Substitutions in a nanobody designed against a reductase C-terminal domain

The target was a reductase C-terminal domain-containing protein from Alphaproteobacteria, and the sequence used may represent only one domain. The site was a surface of beta strands and adjoining loops. All structures and outcomes were computed, with every judgment of binding resting on a prediction about the interface rather than a measurement.

Target sequence: MQSSYKPYPWFWSDQFDVKLQIAGLNNGYDQTLVRKGAREGGQSVWYFKKGTLIAVDAMNDATSYLIASRLIRNKVSPSAEIVVDSNYNLKSLLN

Starting nanobody sequence: QVQLQESGGGLVQAGGSLRLSCAASGRTFSVRIMGWFRKAPGKEREFVAAIILPFDITYYADSVKGRFAFSRDNAKNTVYLQMNSLKPEDTAVYYCVAAFGVKYSPRYPDAYDYWGQGTQVTVSS

Predicted starting complex, target first:
Amino acid sequence: MQSSYKPYPWFWSDQFDVKLQIAGLNNGYDQTLVRKGAREGGQSVWYFKKGTLIAVDAMNDATSYLIASRLIRNKVSPSAEIVVDSNYNLKSLLN
Amino acid sequence: QVQLQESGGGLVQAGGSLRLSCAASGRTFSVRIMGWFRKAPGKEREFVAAIILPFDITYYADSVKGRFAFSRDNAKNTVYLQMNSLKPEDTAVYYCVAAFGVKYSPRYPDAYDYWGQGTQVTVSS
Repeated sequence: MQSSYKPYPWFWSDQFDVKLQIAGLNNGYDQTLVRKGAREGGQSVWYFKKGTLIAVDAMNDATSYLIASRLIRNKVSPSAEIVVDSNYNLKSLLN
Repeated sequence: QVQLQESGGGLVQAGGSLRLSCAASGRTFSVRIMGWFRKAPGKEREFVAAIILPFDITYYADSVKGRFAFSRDNAKNTVYLQMNSLKPEDTAVYYCVAAFGVKYSPRYPDAYDYWGQGTQVTVSS
């Protein structure tokens, strides 16, 4: 099967937008962490395998999606303490 | 590469309840949306409900809102459809559906790559 992810900002809710953006492939994960987004209703689930960040699912949280995509591409794996701290500026991990 | 197995269908009197189950196997880590469609004789397939994983956001067809409830068991790769206040119009074969990503509205059959075999629900008056 071809491995692919495509961020699709889809709207199909009768009452509000739901945008699901998927970075990476979560196959074989052994840990998940939930992070609250800055926007109301935004959140992300961060998937790790043996301490390595392998995927992120972001709902209404484009910032986390974009940063996580770069972290995965650059093979940077933030600590659990950083991921769950919604006040930590994730952009600082790209410097 | 995802297999879906429905269960819990049967015969029930109007006003009654049934709980459908759908167990997923195979490449379940990649599944991001699961749902239910139904097909009654002489009708096209009809959207019933969907859930977006891992966030558990649910959508329902207007015809079932308030009567049907979607849920899942995180430990078992299983989703459930609790069907209450059943009507003869709910009689159909119910199909569990799944997809790896979200390309189309969950109301459309083309949004789903994997379909179960179906389970018959019959509601007598």

Numbering is sequential along each chain, not by an antibody scheme, and all substitutions are in the 125-residue binder. Initially, binder Phe29 in CDR1 met target Asn26, Asn27 and Tyr29, while binder Arg32 lay against target Leu20 and Ile22 and formed a salt bridge with target Asp57. In CDR2, Phe55 covered target Leu20, Gln43, Ser44, Val45, Asp57 and Met59. Binder Ile52, Tyr59, Val102 and Pro106 gathered around target Trp12, and Arg107 in CDR3 paired with target Asp14.

Trial 1 combined p.Ser30Ala, p.Ile52Gln and p.Arg107Gln, and computed binding fell sharply from the start. No reliable pose emerged. Ser30 had no stable contact, but the other changes put a polar group beside target Trp12 and removed the charge facing target Asp14, either of which could have been costly.

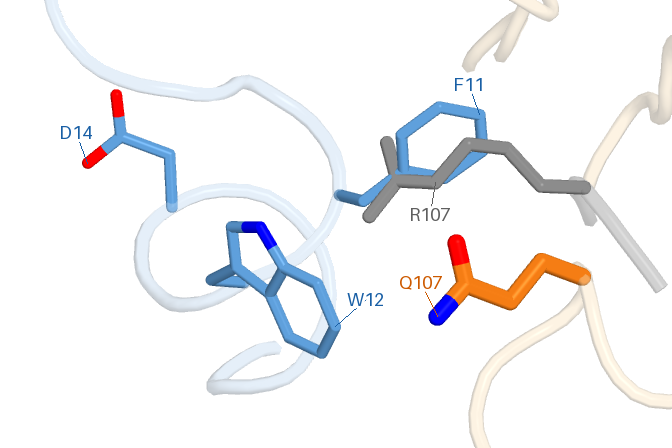
Close-up of p.Arg107Gln near target Phe11, Trp12 and Asp14, with the old side chain gray, the new one orange and target residues blue. In every panel, a dashed line is a polar contact in that particular model; the description keeps to bonds found in a majority of the models.

In trial 2, p.Phe55Trp with p.Tyr59Met was strongly disfavored by the calculation, which could not place the binder with confidence. Tryptophan may have been too bulky for the patch around target Val45, and methionine gave up an aromatic ring against target Trp12.

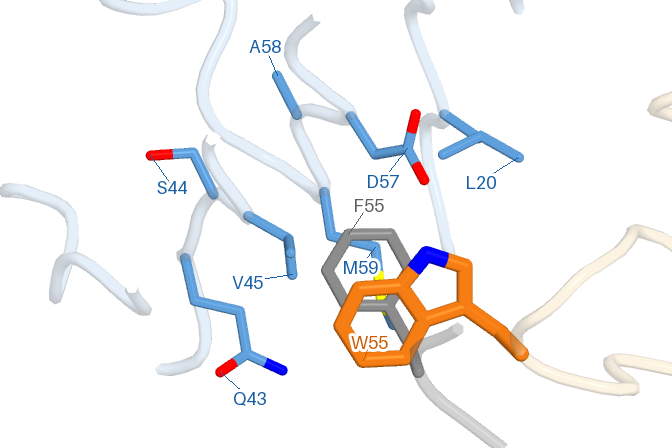
Close-up of p.Phe55Trp with target Leu20, Val45, Asp57 and Met59.

Computed binding went down in trial 3 with p.Arg27Ile, p.Tyr59Phe and p.Lys103Ile, again without a dependable pose. Only Tyr59 had made a steady contact, with target Trp12, and its ring was retained, so the contacts offered little explanation. The starting design remained the best.

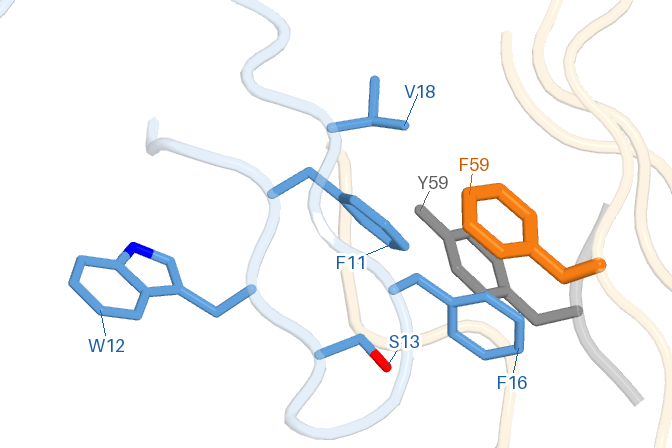
Close-up of p.Tyr59Phe with target Trp12, Phe16 and Val18.

Trial 4 introduced p.Arg32Lys, p.Ile57Lys and p.Pro106Leu, and computed binding went up, so all were carried forward. Lys32 preserved the arginine's packing and salt bridge, while binder Lys57 lost the isoleucine's contact with target Met59. Leu106 rested on target Phe16 and Val18 and formed a backbone hydrogen bond with Phe16. Unlike proline, leucine has a backbone NH to donate, which may have helped.

The pose also shifted. Binder Tyr59 moved from target Trp12 to Phe16 and Val18, and binder Ile33, Phe47 and Ile52 gained target Leu20, Phe16 and Met59, respectively. Binder Pro54 lost target Val45, and Phe55 lost Leu20. No single substitution could be credited.

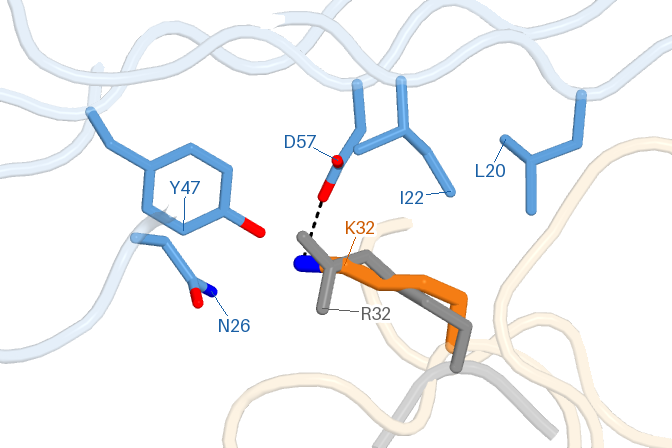
Close-up of p.Arg32Lys with target Leu20, Ile22 and Asp57.

With p.Pro54Arg, p.Phe55Val and p.Gly101Ser, trial 5 fell far below this design in computed binding and gave no trustworthy pose. Pro54 had rested on target Asp57, and Gly101 had grazed target Leu20. Valine was probably too small to cover the surface under Phe55.

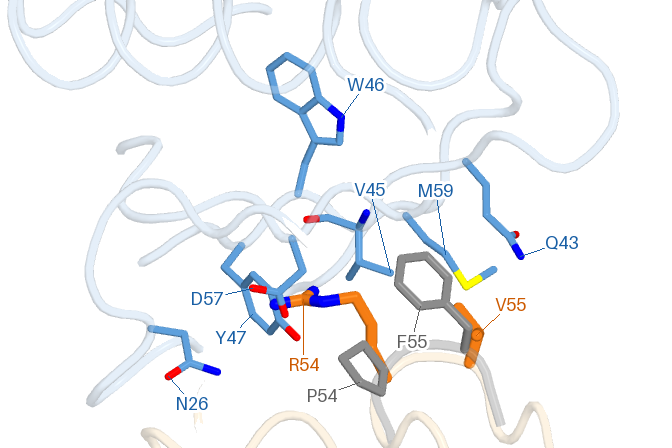
Overlay of p.Phe55Val and p.Pro54Arg on the earlier pose, with target Val45, Tyr47, Asp57 and Met59.

The calculation strongly disfavored trial 6, comprising p.Phe55Trp, p.Tyr59Phe and p.Ser105Ile. Trp55 kept the old contacts, reached target Leu20 and hydrogen-bonded to target Gln43, while binder Phe59 packed as tyrosine had. However, Ile105 lacked the serine hydroxyl and lost the hydrogen bond to target Asp14, and binder Ile52 left target Met59. These losses may have outweighed the larger ring's gains.

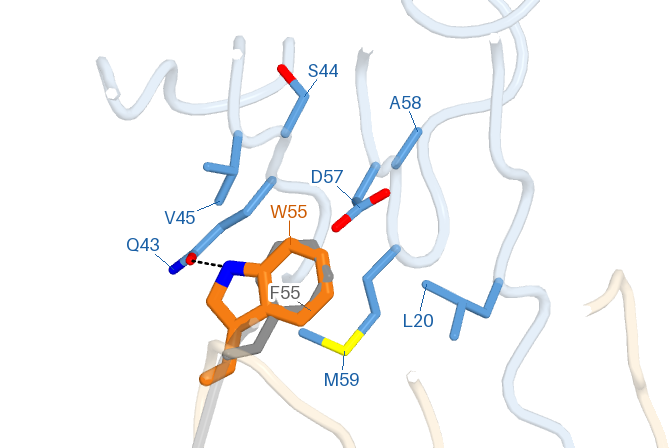
Close-up of p.Phe55Trp with target Leu20, Gln43, Val45 and Met59.

Trial 7 tested p.Phe29Ile, p.Pro54Arg and p.Lys103Leu, which lowered computed binding. Binder Ile29 still met target Asn27, and Leu103 only brushed the target strand around Lys19. Arg54 left target Asp57 to hydrogen-bond with target Tyr29 and lie against target Tyr47. Losing proline's rigidity may have cost more than these contacts returned.

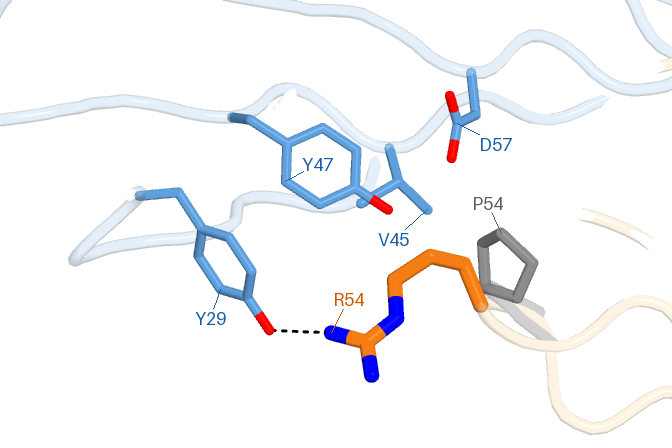
Close-up of p.Pro54Arg with target Tyr29, Tyr47 and Asp57.

For p.Tyr59Lys with p.Arg107Phe in trial 8, computed binding dropped steeply. Binder Lys59 abandoned target Phe16 and Val18 and only skimmed Asp17. Phe107 lay against target Gln15, without the salt bridge to Asp14. The pose shifted and binder Ile33 and Phe47 lost their contacts, suggesting that the replaced ring, charge or both had helped position the binder.

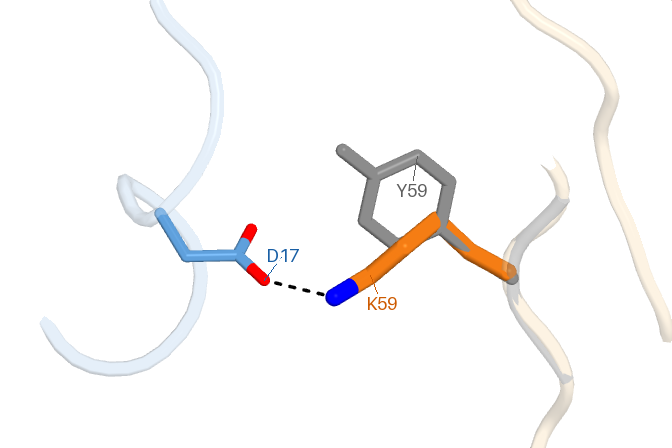
Close-up of p.Tyr59Lys with target Asp17, the old binder laid onto the new pose.

Trial 9, with p.Pro54Lys, p.Phe55Tyr and p.Leu106Ile, was heavily disfavored by the calculation. In a different pose, Lys54 formed a salt bridge with target Asp17, and Tyr55 hydrogen-bonded to the backbone of target Val18 and Leu20. Ile106 moved from target Phe16 and Val18 to Gln43 and Met59. The new polar contacts apparently did not compensate for the lost arrangement.

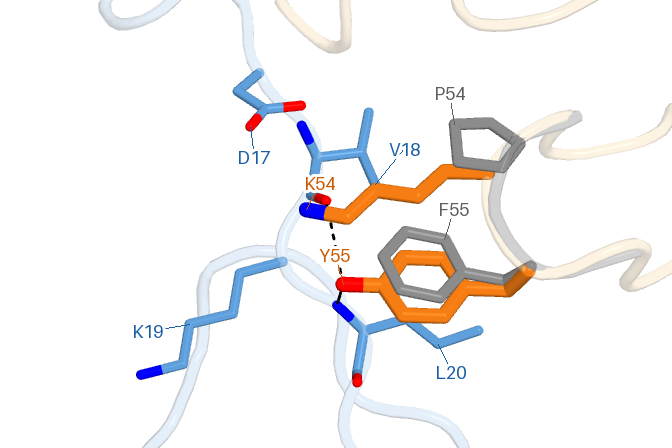
Close-up of p.Phe55Tyr and p.Pro54Lys with target Asp17 to Leu20, the old binder laid onto the new pose.

A large fall in computed binding followed p.Pro54Leu, p.Phe55Val and p.Arg107Asn in trial 10, and no convincing pose was found. The set removed both the CDR2 ring and the charge facing target Asp14, plausibly weakening separate anchors at once.

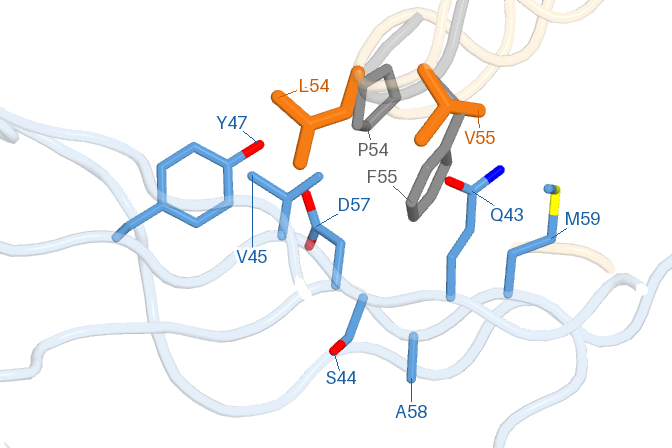
Overlay of p.Phe55Val and p.Pro54Leu on the earlier pose, with target Val45, Asp57 and Met59.

In trial 11, p.Phe55Leu, p.Gly101Ser and p.Tyr104Asp reduced computed binding. Leu55 retained target Gln43, Val45 and Met59 but not Ser44 or Asp57, and Ser101 made only glancing contacts. Asp104 gained a backbone hydrogen bond with target Val18, which apparently did not offset the reduced coverage in CDR2.

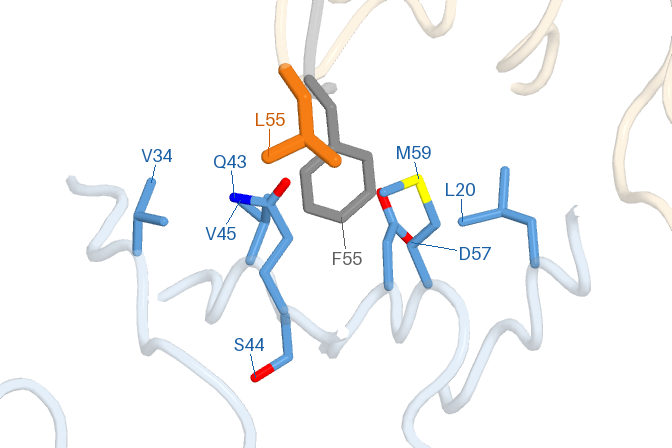
Close-up of p.Phe55Leu with target Gln43, Ser44, Val45, Asp57 and Met59.

The CDR3 pair p.Val102Ala and p.Tyr104Gly in trial 12 was favored by the calculation and gave the best design so far. Ala102 kept valine's backbone hydrogen bond with target Leu20 and added packing on Val18. Tyr104 had scarcely met the target, whereas Gly104 bonded backbone to backbone with Val18. Aspartate had done likewise, so shedding bulk may have let the loop lie along the target strand.

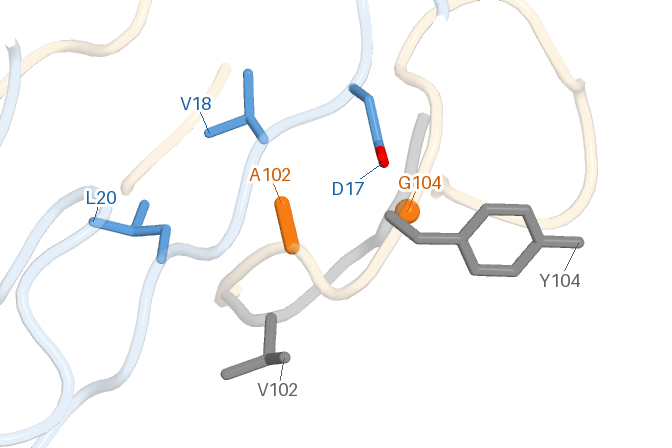
Close-up of p.Val102Ala and p.Tyr104Gly with target Asp17, Val18 and Leu20, the old binder laid onto the new pose.

Trial 13 added p.Phe29Thr, p.Ser105Asn and p.Arg107Tyr to that design, and computed binding went down markedly. Binder Thr29 lost target Asn27. Ser105 and Arg107 had both engaged target Asp14, but their replacements lay against target Val34 in a shifted pose, consistent with Asp14 anchoring CDR3.

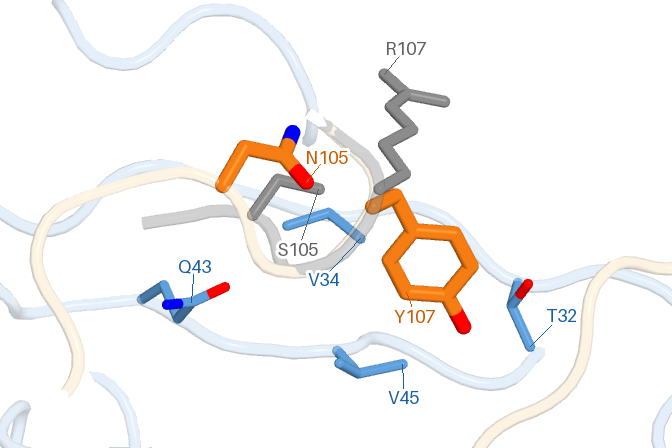
Close-up of p.Arg107Tyr and p.Ser105Asn with target Thr32 and Val34, the old binder laid onto the new pose.

In trial 14, p.Pro54Glu, p.Ala102Ser and p.Ser105Phe were strongly disfavored by the calculation, leaving the pose uncertain. Glutamate may have been repelled by target Asp57, serine brought polarity beside target Val18, and phenylalanine lacked a hydroxyl for target Asp14.

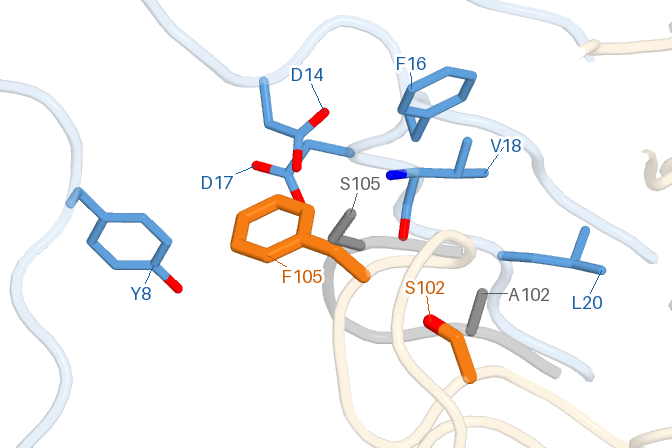
Overlay of p.Ser105Phe and p.Ala102Ser on the earlier pose, with target Asp14, Asp17 and Val18.

Computed binding rose in trial 15 with p.Met34Val, p.Phe100Leu and p.Lys103Asp, and all were kept. Binder residue 34 had no steady contact before or after, and residue 100 still only grazed target Ile22. Lys103 had brushed target Val18, whereas Asp103 settled against target Lys19. Opposite charges may have helped, although no salt bridge was modelled. Binder Ile52 also gained target Val18.

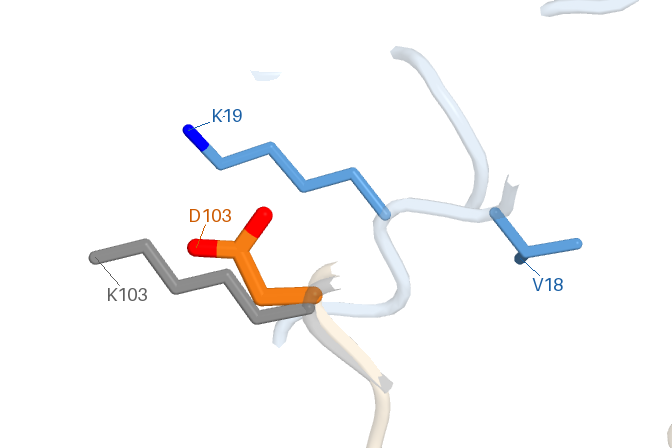
Close-up of p.Lys103Asp with target Val18 and Lys19.

Trial 16 applied p.Lys32Arg, p.Gly101Ala and p.Asp103Lys to the best design so far, and computed binding fell substantially. Arg32 reproduced the lysine's contacts, and Ala101 only skimmed target Leu20 and Ile22. Lys103 lost target Lys19, possibly through charge repulsion, and binder Ser105 lost its hydrogen bond to target Asp14.

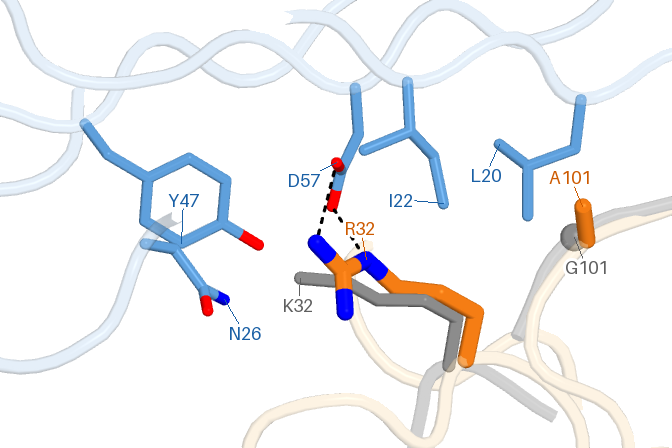
Close-up of p.Lys32Arg and p.Gly101Ala with target Leu20, Ile22 and Asp57.

With p.Ser105Gly and p.Leu106Phe in trial 17, computed binding went far down and no reliable pose remained. Glycine removed the hydroxyl serving target Asp14, and phenylalanine may have crowded the space beside target Val18.

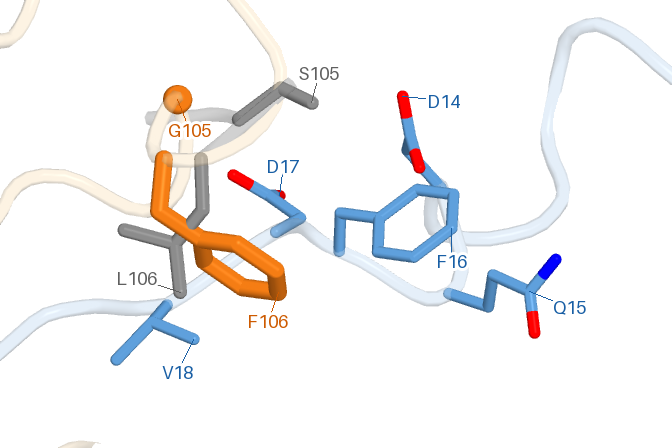
Overlay of p.Leu106Phe and p.Ser105Gly on the earlier pose, with target Asp14, Phe16 and Val18.

Trial 18 combined p.Phe29Leu, p.Phe55Tyr and p.Tyr59Phe and was strongly disfavored by the calculation. Binder Leu29 exchanged packing on target Asn27 for a backbone hydrogen bond to Asn26, while binder Phe59 kept tyrosine's contacts. Tyr55 hydrogen-bonded to target Thr32 and retained only Val45 of its former partners. As in trial 9, the hydroxyl seemed to draw the ring away. Binder Asp103 gained a salt bridge with target Lys19, but Ile33 and Pro54 lost their contacts.

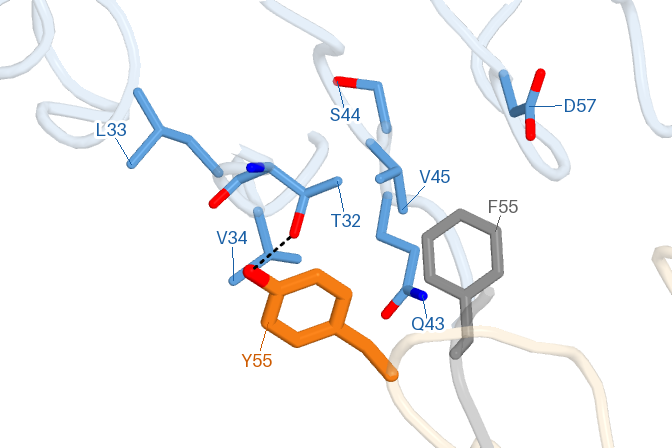
Close-up of p.Phe55Tyr with target Thr32, Val34 and Val45.

The best design overall came from trial 15, carrying p.Arg32Lys, p.Met34Val, p.Ile57Lys, p.Phe100Leu, p.Val102Ala, p.Lys103Asp, p.Tyr104Gly and p.Pro106Leu. Its computed binding was far above that of the start, and its interface was predicted with confidence.

Final nanobody sequence: QVQLQESGGGLVQAGGSLRLSCAASGRTFSVKIVGWFRKAPGKEREFVAAIILPFDKTYYADSVKGRFAFSRDNAKNTVYLQMNSLKPEDTAVYYCVAALGADGSLRYPDAYDYWGQGTQVTVSS

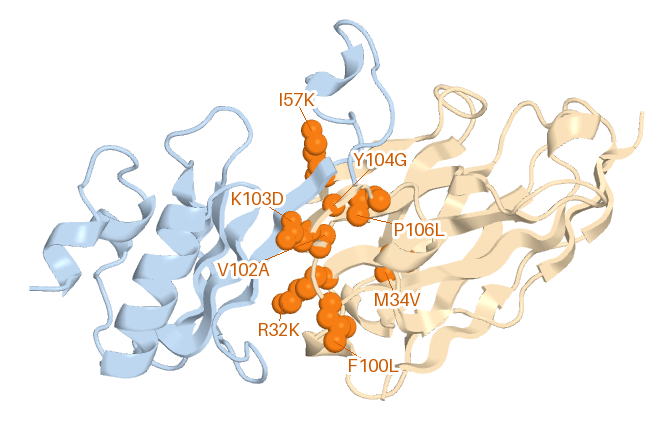
The final complex, with the target pale blue, the binder pale orange and side chains differing from the start as orange spheres.

Because substitutions were always grouped, preferences at single positions remained inferences. The predictions favored a CDR3 lying along the target strand, with binder residues 102, 104 and 106 bonded backbone to backbone with target Leu20, Val18 and Phe16. This went with small side chains at 101, 102 and 104, leucine at 106, an acid at 103 beside target Lys19, and Ser105 and Arg107 engaging target Asp14. Elsewhere in the binder, they favored Pro54 and Phe55 over the target's Val45 and Asp57 patch, a positive residue at 32 facing target Asp57, and Phe29 against target Asn27. Binder Ile33, Ile52, Tyr59 and framework Phe47 covered the hydrophobic surface of target Phe16, Val18, Leu20 and Met59. The predictions argued against resizing or hydroxylating Phe55, replacing Pro54, removing the partners of target Asp14, or trading the established packing for new polar contacts.